The target is a bacterial VOC domain-containing protein, perhaps one domain of a longer chain: MSLIIFSQVALTCQDQAATERFYTKNFGFKRARVALLPDGSQIVFIKMGDSAFYFELFQAQEESPIPAAVKDGYSFPSVRHLAFKVDNVDAKLAEMGEDAKITLGPVNFDDYIPGWRTVWLADPDGRIVEISQGFTDQENPPPLNKQ
The binder is a nanobody, numbered here straight along its chain, and it starts as: EVQLVESGGGLVQAGDSLRLSCTASGRDTDFAAMAWFRQAPGKEREFVSVILLGLRMGDYADSVRGRFSISADSAKNTVYLQMNSLKPEDTAVYYCAVIEEGKGGVVRNPESYDHWGQGTQVTVSS

Predicted starting complex, target first:
């Protein structure tokens, strides 16, 4: 049986160095590989801590054809946001300082999960990154509602 | 030019319920959040509740959690605050406020809100 793990998300970046600095400084990534291409450009791999998860950073070759996401992400089919679980949202925001560009929140969702607190931030390219604490699984998730 | 009109305030007795409404009108009525704040005489405006419209999830100040419920009807650009088990301490002017889409902010901070209503008085007698 083959092992399946969630390995990476590829990001197209306006500025690979700015994106690398943001995620290494704030989210525990480290540069793991730089693939130099024949034309002198590069693909940068950054690894999260001791995990097997990477961001794969590509240099943008064109500008985005749509406005940057706002709030907690796009309302149309897309990757709405990426999320990092932290022990304490407020402490993490303080630690990030000026890097914490809040797009929405913080909010407490105690009526859903006691202690669940969430905030959404913009990364250097305007991607929405969630920081949250206190999320837990339901023991017996119900069937989905019809539309 | 966004205008917010609150309604549903009044004089009630402790233990009673009230339902406040806030309807937004004007251009660009797409909002990130709609919230209720309140201000008692001699006190600063304080956060009561917020609903995040994209997520359709809400948050509450601890003093009202379990008694108040926020909901929205996006088709009517209206937010509601159902206030149950009212206490004299809930006496205040209640203000509706919104954060515009395309902006963001700290949702419990009044300074993050772009537009405010005129307020509706809620008085709870003992």
């Amino acid at each position: 049986m083959s092992l399946i793990i969630f390995s990476q998300v590829a990001l197209t970046c306006q500025d690979q160095a700015a994106t690398e600095r943001f995620y290494t400084k704030n989210f525990g990534f480290k540069r793991a590989r730089v693939a130099l291409l024949p034309d002198g450009s590069q693909i940068v791999f950054i690894k999260m801590g001791d995990s097997a998860f990477y961001f794969e950073l590509f240099q943008a070759q064109e500008e985005s054809p749509i406005p940057a996401a706002v709030k907690d992400g796009y309302s149309f089919p897309s990757v709405r946001h990426l999320a990092f679980k932290v022990d304490n949202v407020d402490a993490k925001l303080a630690e990030m300082g000026e890097d914490a560009k809040i797009t929405l929140g913080p909010v407490n969702f105690d009526d859903y999960i006691p202690g669940w607190r969430t905030v959404w931030l913009a990364d250097p390219d305007g991607r929405i990154v969630e920081i949250s604490q206190g999320f837990t699984d339901q023991e017996n998730p119900p069937p989905l509602n019809k539309q | 030019e966004v205008q917010l009109v609150e309604s549903g305030g009044g004089l009630v007795q402790a233990g009673d319920s009230l339902r406040l409404s806030c309807t937004a009108s004007g251009r660009d009525t797409d909002f990130a959040a709609m919230a209720w704040f309140r201000q008692a005489p001699g006190k600063e405006r304080e956060f009561v509740s917020v609903i995040l419209l994209g997520l359709r999830m809400g948050d509450y100040a601890d003093s009202v959690r379990g008694r108040f419920s926020i909901s929205a009807d996006s088709a009517k650009n209206t937010v509601y605050l159902q206030m149950n088990s009212l206490k004299p301490e809930d006496t205040a002017v209640y203000y509706c406020a919104v954060i515009e889409e395309g902006k963001g902010g700290v949702v419990r901070n009044p300074e993050s809100y772009d537009h405010w209503g005129q307020g509706t008085q809620v008085t709870v007698s003992s």

The site is mostly loop. One stretch of the target runs through Ala69, Val70 and Lys71, another from Ile102 to Tyr112, with Arg117 on a neighbouring strand. It mixes greasy patches (Leu104, Val107, Phe109) with charges (Lys71, Asp111, Arg117) and exposed backbone.

The starting nanobody meets it with two loops. In CDR2, Leu52, Leu55 and Met57 cover greasy surface, while Asp59 hydrogen-bonds to the backbone of the target's Asn108. In CDR3, Glu101 forms a salt bridge with Lys71, and the binder's Gly105 pairs backbone to backbone with the target's Gly105. Structures and binding effects alike are computed, not measured, and may be mistaken.

Each candidate below changes the parent sequence, meaning the best design so far. Try to answer before reading on.

After D59E, does the binder bind the target more or less avidly? Far less avidly, the prediction says, so the parent sequence stays. Asp59, in CDR2, touches the target's Val107 and Asn108 and hydrogen-bonds to the backbone of Asn108. With Glu59 the model no longer places the binder reliably. The negative charge is kept, so the likely culprit is the longer side chain.

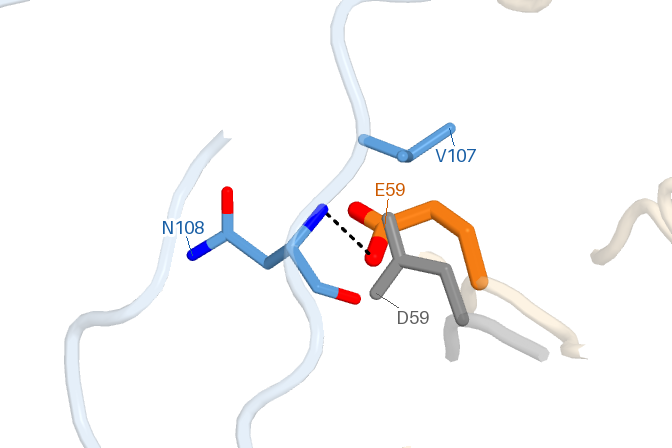
D59E beside the target's Val107 and Asn108, with the old side chain in gray, the new one in orange and the target's residues in blue. The close-ups each come from a single predicted structure, whose polar contacts are dashed; some don't hold up in repeat predictions, and the text doesn't count them.

True or false: the V107L variant would outperform the parent sequence in binding the target. False; it is predicted to underperform, and the parent sequence is kept. Val107, in CDR3, rests against the target's Gly105. Leu107 reaches Leu104 as well, but the whole binder shifts. Asp59 gains a salt bridge with Arg117, while Ala32 loses Lys71 and both Leu52 and Leu55 lose contacts. Perhaps the larger side chain forces a poorer overall fit.

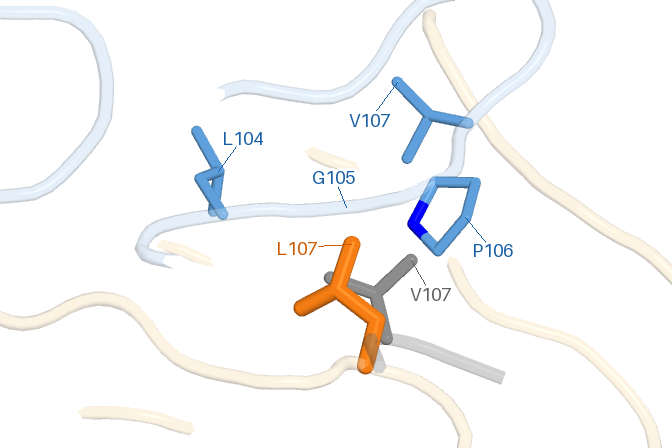
V107L near the target's Leu104, Gly105, Pro106 and Val107.

Does the L55I variant still hold onto the target as well as before? Yes, just about as well, by prediction; with no gain, the parent sequence stays. Leu55, in CDR2, lies against the target's Asp72 and Trp120, and Ile55 touches the same two. The binder's Tyr60 loses its contact with Asp111, at no visible cost. Leucine and isoleucine are equally greasy and equal in size, which probably explains the tie.

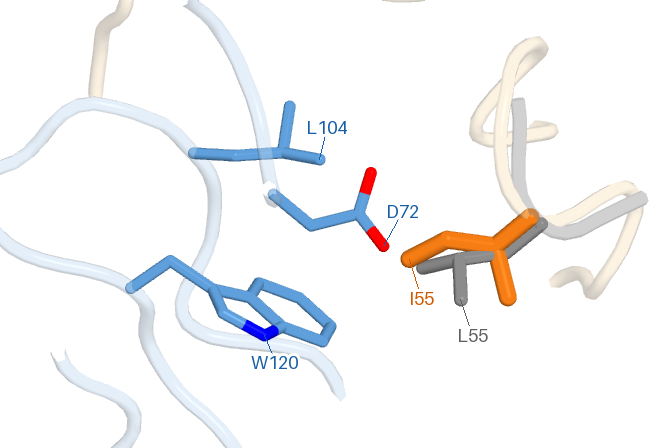
L55I by the target's Asp72, Leu104 and Trp120.

Determine whether binding rises after A32I. No, it is predicted to fall, and by a wide margin; the parent sequence stays. Ala32, in CDR1, sits against the target's Lys71. With Ile32 the model finds no dependable placement, so there are no new contacts to read. The extra bulk may simply not fit here.

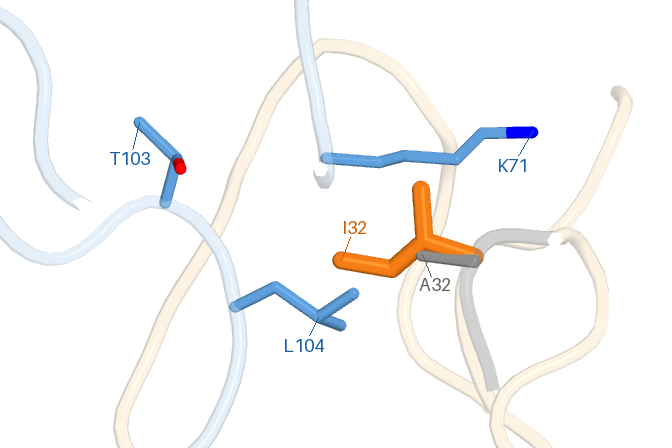
A32I near the target's Lys71, Thr103 and Leu104.

After G102V, does the binder bind the target more or less avidly? Less avidly, it is predicted, and the parent sequence is unchanged. Gly102, in CDR3, only grazes the target's Val70. Val102 finds no lasting contact of its own, and next door Glu101 loses its salt bridge with Lys71. The added bulk may disturb the loop that presents Glu101.

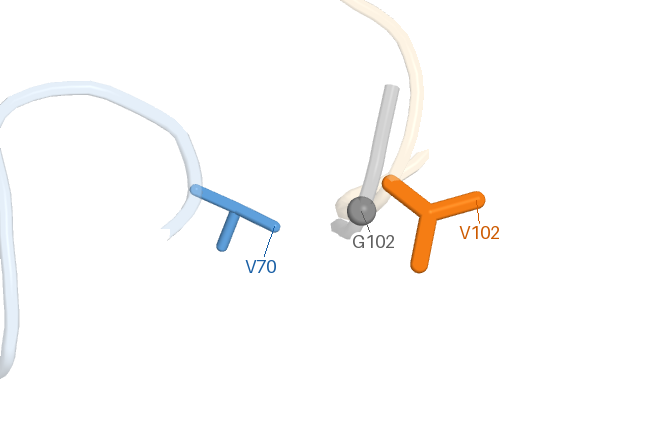
G102V beside the target's Val70.

True or false: the G104N variant would outperform the parent sequence in binding the target. True, it is predicted to outperform it, and this mutation is carried forward. Gly104, in CDR3, has only a glancing contact with the target's Thr103. Asn104 settles against Thr103, and its side chain hydrogen-bonds to the backbone of Lys71. Nearby, the binder's Gly105 gains a backbone pairing with Thr103, and Val106 reaches Ile102. Leu52 and Val107 each give up a contact. A polar side chain probably suits the exposed backbone here.

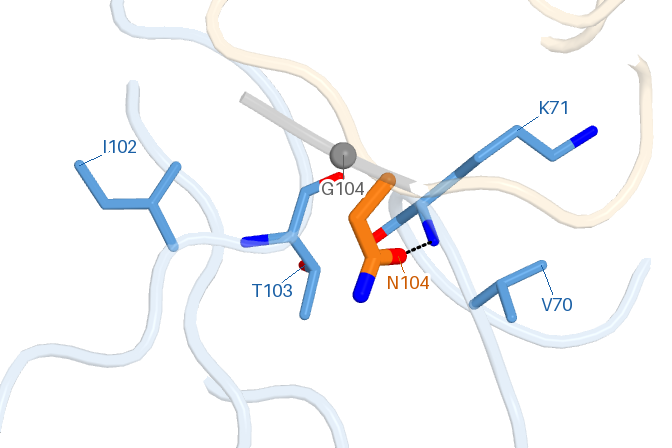
G104N among the target's Val70, Lys71, Ile102 and Thr103.

Does the E101Y variant still hold onto the target as well as before? No, it is predicted to hold on less well, so the parent sequence, now with Asn104, stays. Glu101 forms a salt bridge with the target's Lys71. Tyr101 covers Val70 and Lys71 instead, but the salt bridge is gone, and so is the hydrogen bond from Asn104 to the backbone of Lys71. Leu52 and Val107 regain contacts. The likely lesson is that a positive lysine is better met by a negative charge than by an aromatic ring.

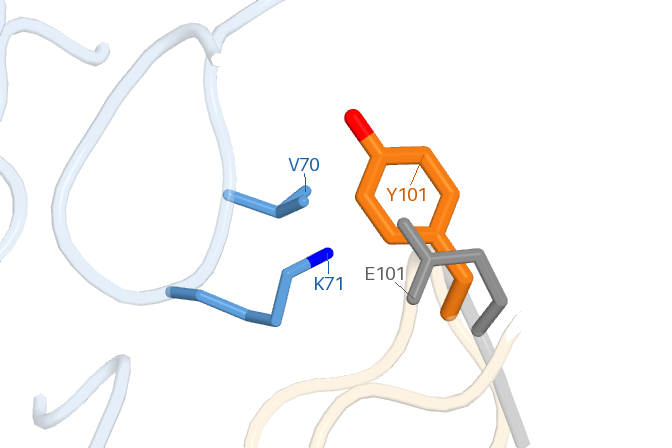
E101Y facing the target's Val70 and Lys71.

Determine whether binding rises after N104D. No, it is predicted to fall, and Asn104 is kept. Asp104 still touches the target's Thr103 and still hydrogen-bonds to the backbone of Lys71, while Val107 even regains Gly105. The contacts therefore don't explain the drop. What differs is the charge: asparagine is neutral and aspartate negative, and this spot may favor the neutral one.

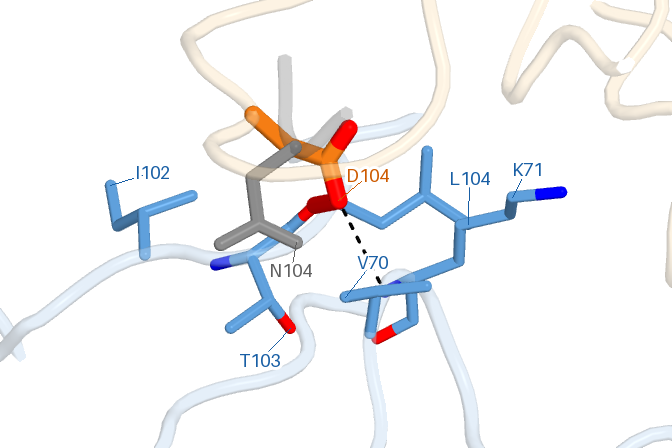
N104D near the target's Val70, Lys71, Ile102, Thr103 and Leu104.

After D59V, does the binder bind the target more or less avidly? Far less avidly, according to the prediction; the parent sequence stays. Asp59 touches the target's Val107 and Asn108 and hydrogen-bonds to the backbone of Asn108. Val59 leaves the model without a trustworthy placement. Valine has no charge and cannot make that side-chain hydrogen bond, a plausible reason for the loss.

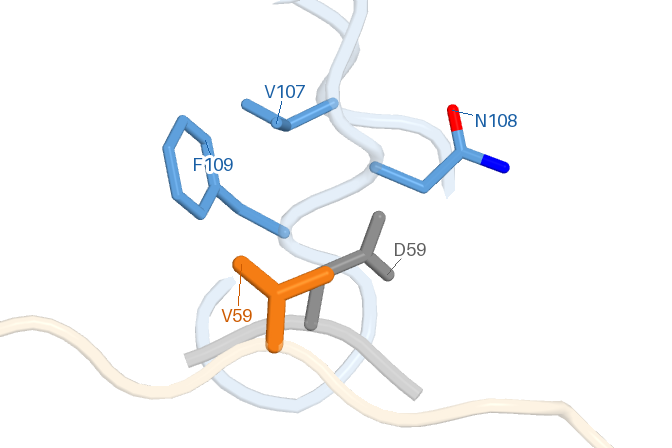
D59V by the target's Val107, Asn108 and Phe109.

True or false: the D59G variant would outperform the parent sequence in binding the target. False; it is predicted to underperform badly, and Asp59 stays. Gly59 has no side chain to replace the contacts with the target's Val107 and Asn108 or the hydrogen bond to the backbone of Asn108. Again the model cannot place the binder with any certainty, which suggests that the aspartate side chain itself matters.

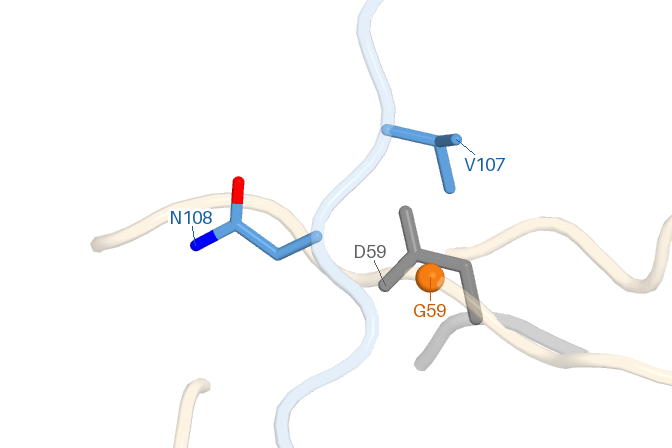
D59G beside the target's Val107 and Asn108.

Does the M57G variant still hold onto the target as well as before? Yes, and even better, by prediction; the mutation joins Asn104 in the parent sequence. Met57, in CDR2, covers the target's Phe109, Tyr112 and Trp116, whereas Gly57 only brushes Val107, Asn108 and Phe109. Around it, Leu55 moves onto Phe109, Gly58 pairs backbone to backbone with Asn108, and Asp59 forms a salt bridge with Arg117. Losing the bulky side chain may let the loop settle closer, repaying the contacts given up.

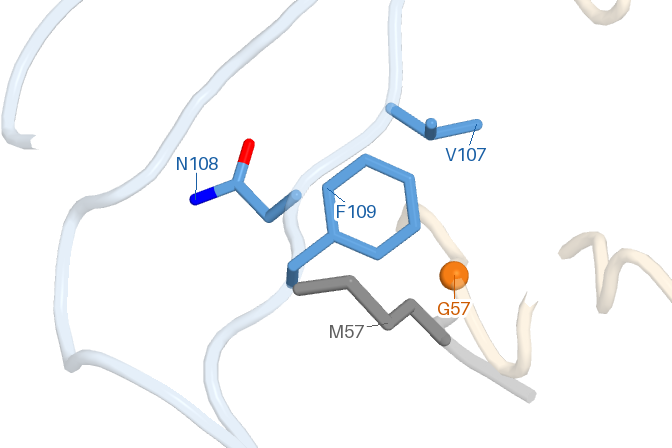
M57G near the target's Val107, Asn108 and Phe109, with the old binder laid onto the new pose.

Determine whether binding rises after V107S. No, it is predicted to fall, and Val107 is kept. Ser107 retains the backbone pairing with the target's Gly105, still touches that residue, and adds side-chain hydrogen bonds to the backbone of Gly105 and Pro106. Yet the prediction is worse, perhaps because a small polar side chain gives up valine's greasy surface.

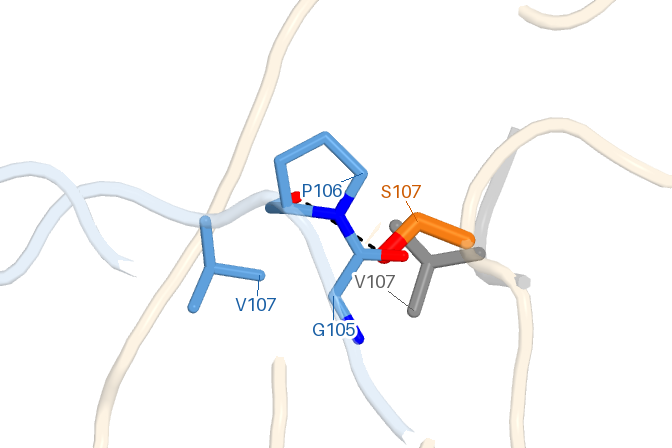
V107S by the target's Gly105, Pro106 and Val107.

After L52F, does the binder bind the target more or less avidly? Far less avidly, it is predicted, so Leu52 stays. In CDR2, both Leu52 and Phe52 rest on the target's Leu104 and Val107, and with Phe52 in place Asp59 even gains a hydrogen bond to Asn108. The contacts offer no explanation; the larger, rigid ring may be a strain to accommodate.

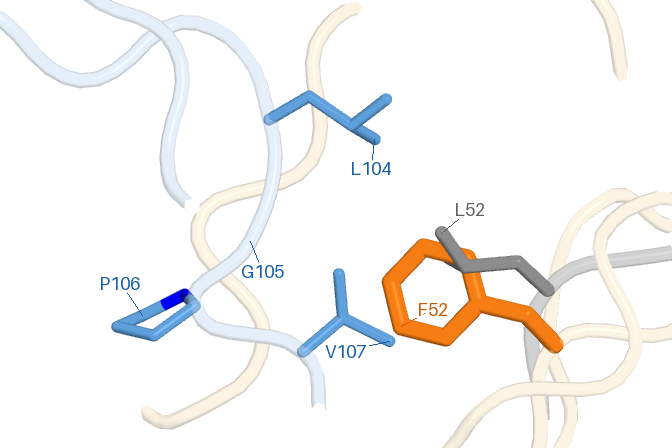
L52F against the target's Leu104, Gly105, Pro106 and Val107.

True or false: the N104Q variant would outperform the parent sequence in binding the target. False; it is predicted to underperform by a wide margin, and Asn104 remains. Gln104 still touches the target's Val70 and Thr103 but loses the hydrogen bond to the backbone of Lys71. Both side chains end in the same amide, so the extra length of glutamine is the probable fault.

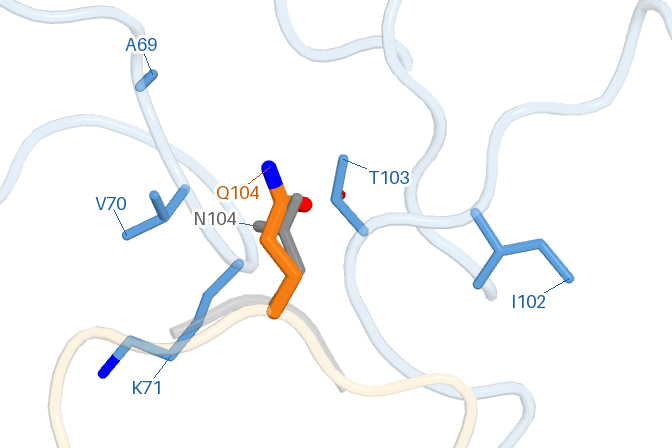
N104Q among the target's Ala69, Val70, Lys71, Ile102 and Thr103.

Does the G105V variant still hold onto the target as well as before? Yes, and better, by prediction, so this mutation is carried forward too. The binder's Gly105, in CDR3, pairs through its backbone with the target's Thr103 and Gly105. Val105 keeps both pairings and adds contacts with Lys71 and Leu104. Asp59 and Val107 also gain contacts, with Val107 and Pro106 of the target. The new greasy side chain probably adds cover without disturbing the backbone.

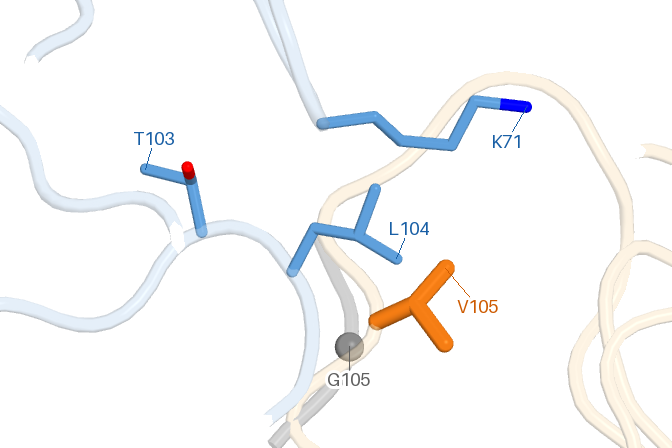
G105V near the target's Lys71, Thr103 and Leu104.

The best design overall is therefore the starting nanobody with G104N + M57G + G105V, predicted to bind far better than the start: EVQLVESGGGLVQAGDSLRLSCTASGRDTDFAAMAWFRQAPGKEREFVSVILLGLRGGDYADSVRGRFSISADSAKNTVYLQMNSLKPEDTAVYYCAVIEEGKNVVVRNPESYDHWGQGTQVTVSS

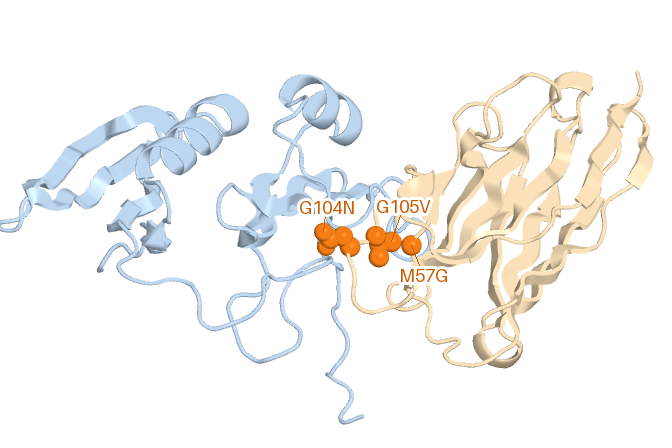
The whole complex, with the target in pale blue, the binder in pale orange and the side chains that differ from the start as orange spheres.

What does this target want from a binder? The predictions favor an aspartate at 59, near Val107, Asn108 and Arg117: glutamate, valine and glycine all fail there, so neither charge nor small size is enough alone. They favor a glutamate at 101 to meet Lys71, and an asparagine at 104, where aspartate, glutamine and glycine all do less well.

Greasy side chains of the right size suit the middle of the site. Leucine beats phenylalanine at 52, and valine beats both leucine and serine at 107. Valine also improves on glycine at 105, while leucine and isoleucine are interchangeable at 55, at least in the starting design.

Avoid bulk where the fit looks tight: isoleucine at 32, valine at 102 and methionine at 57 all score behind something smaller. Finally, count more than contacts. Several candidates keep or gain them and are still predicted to bind less well.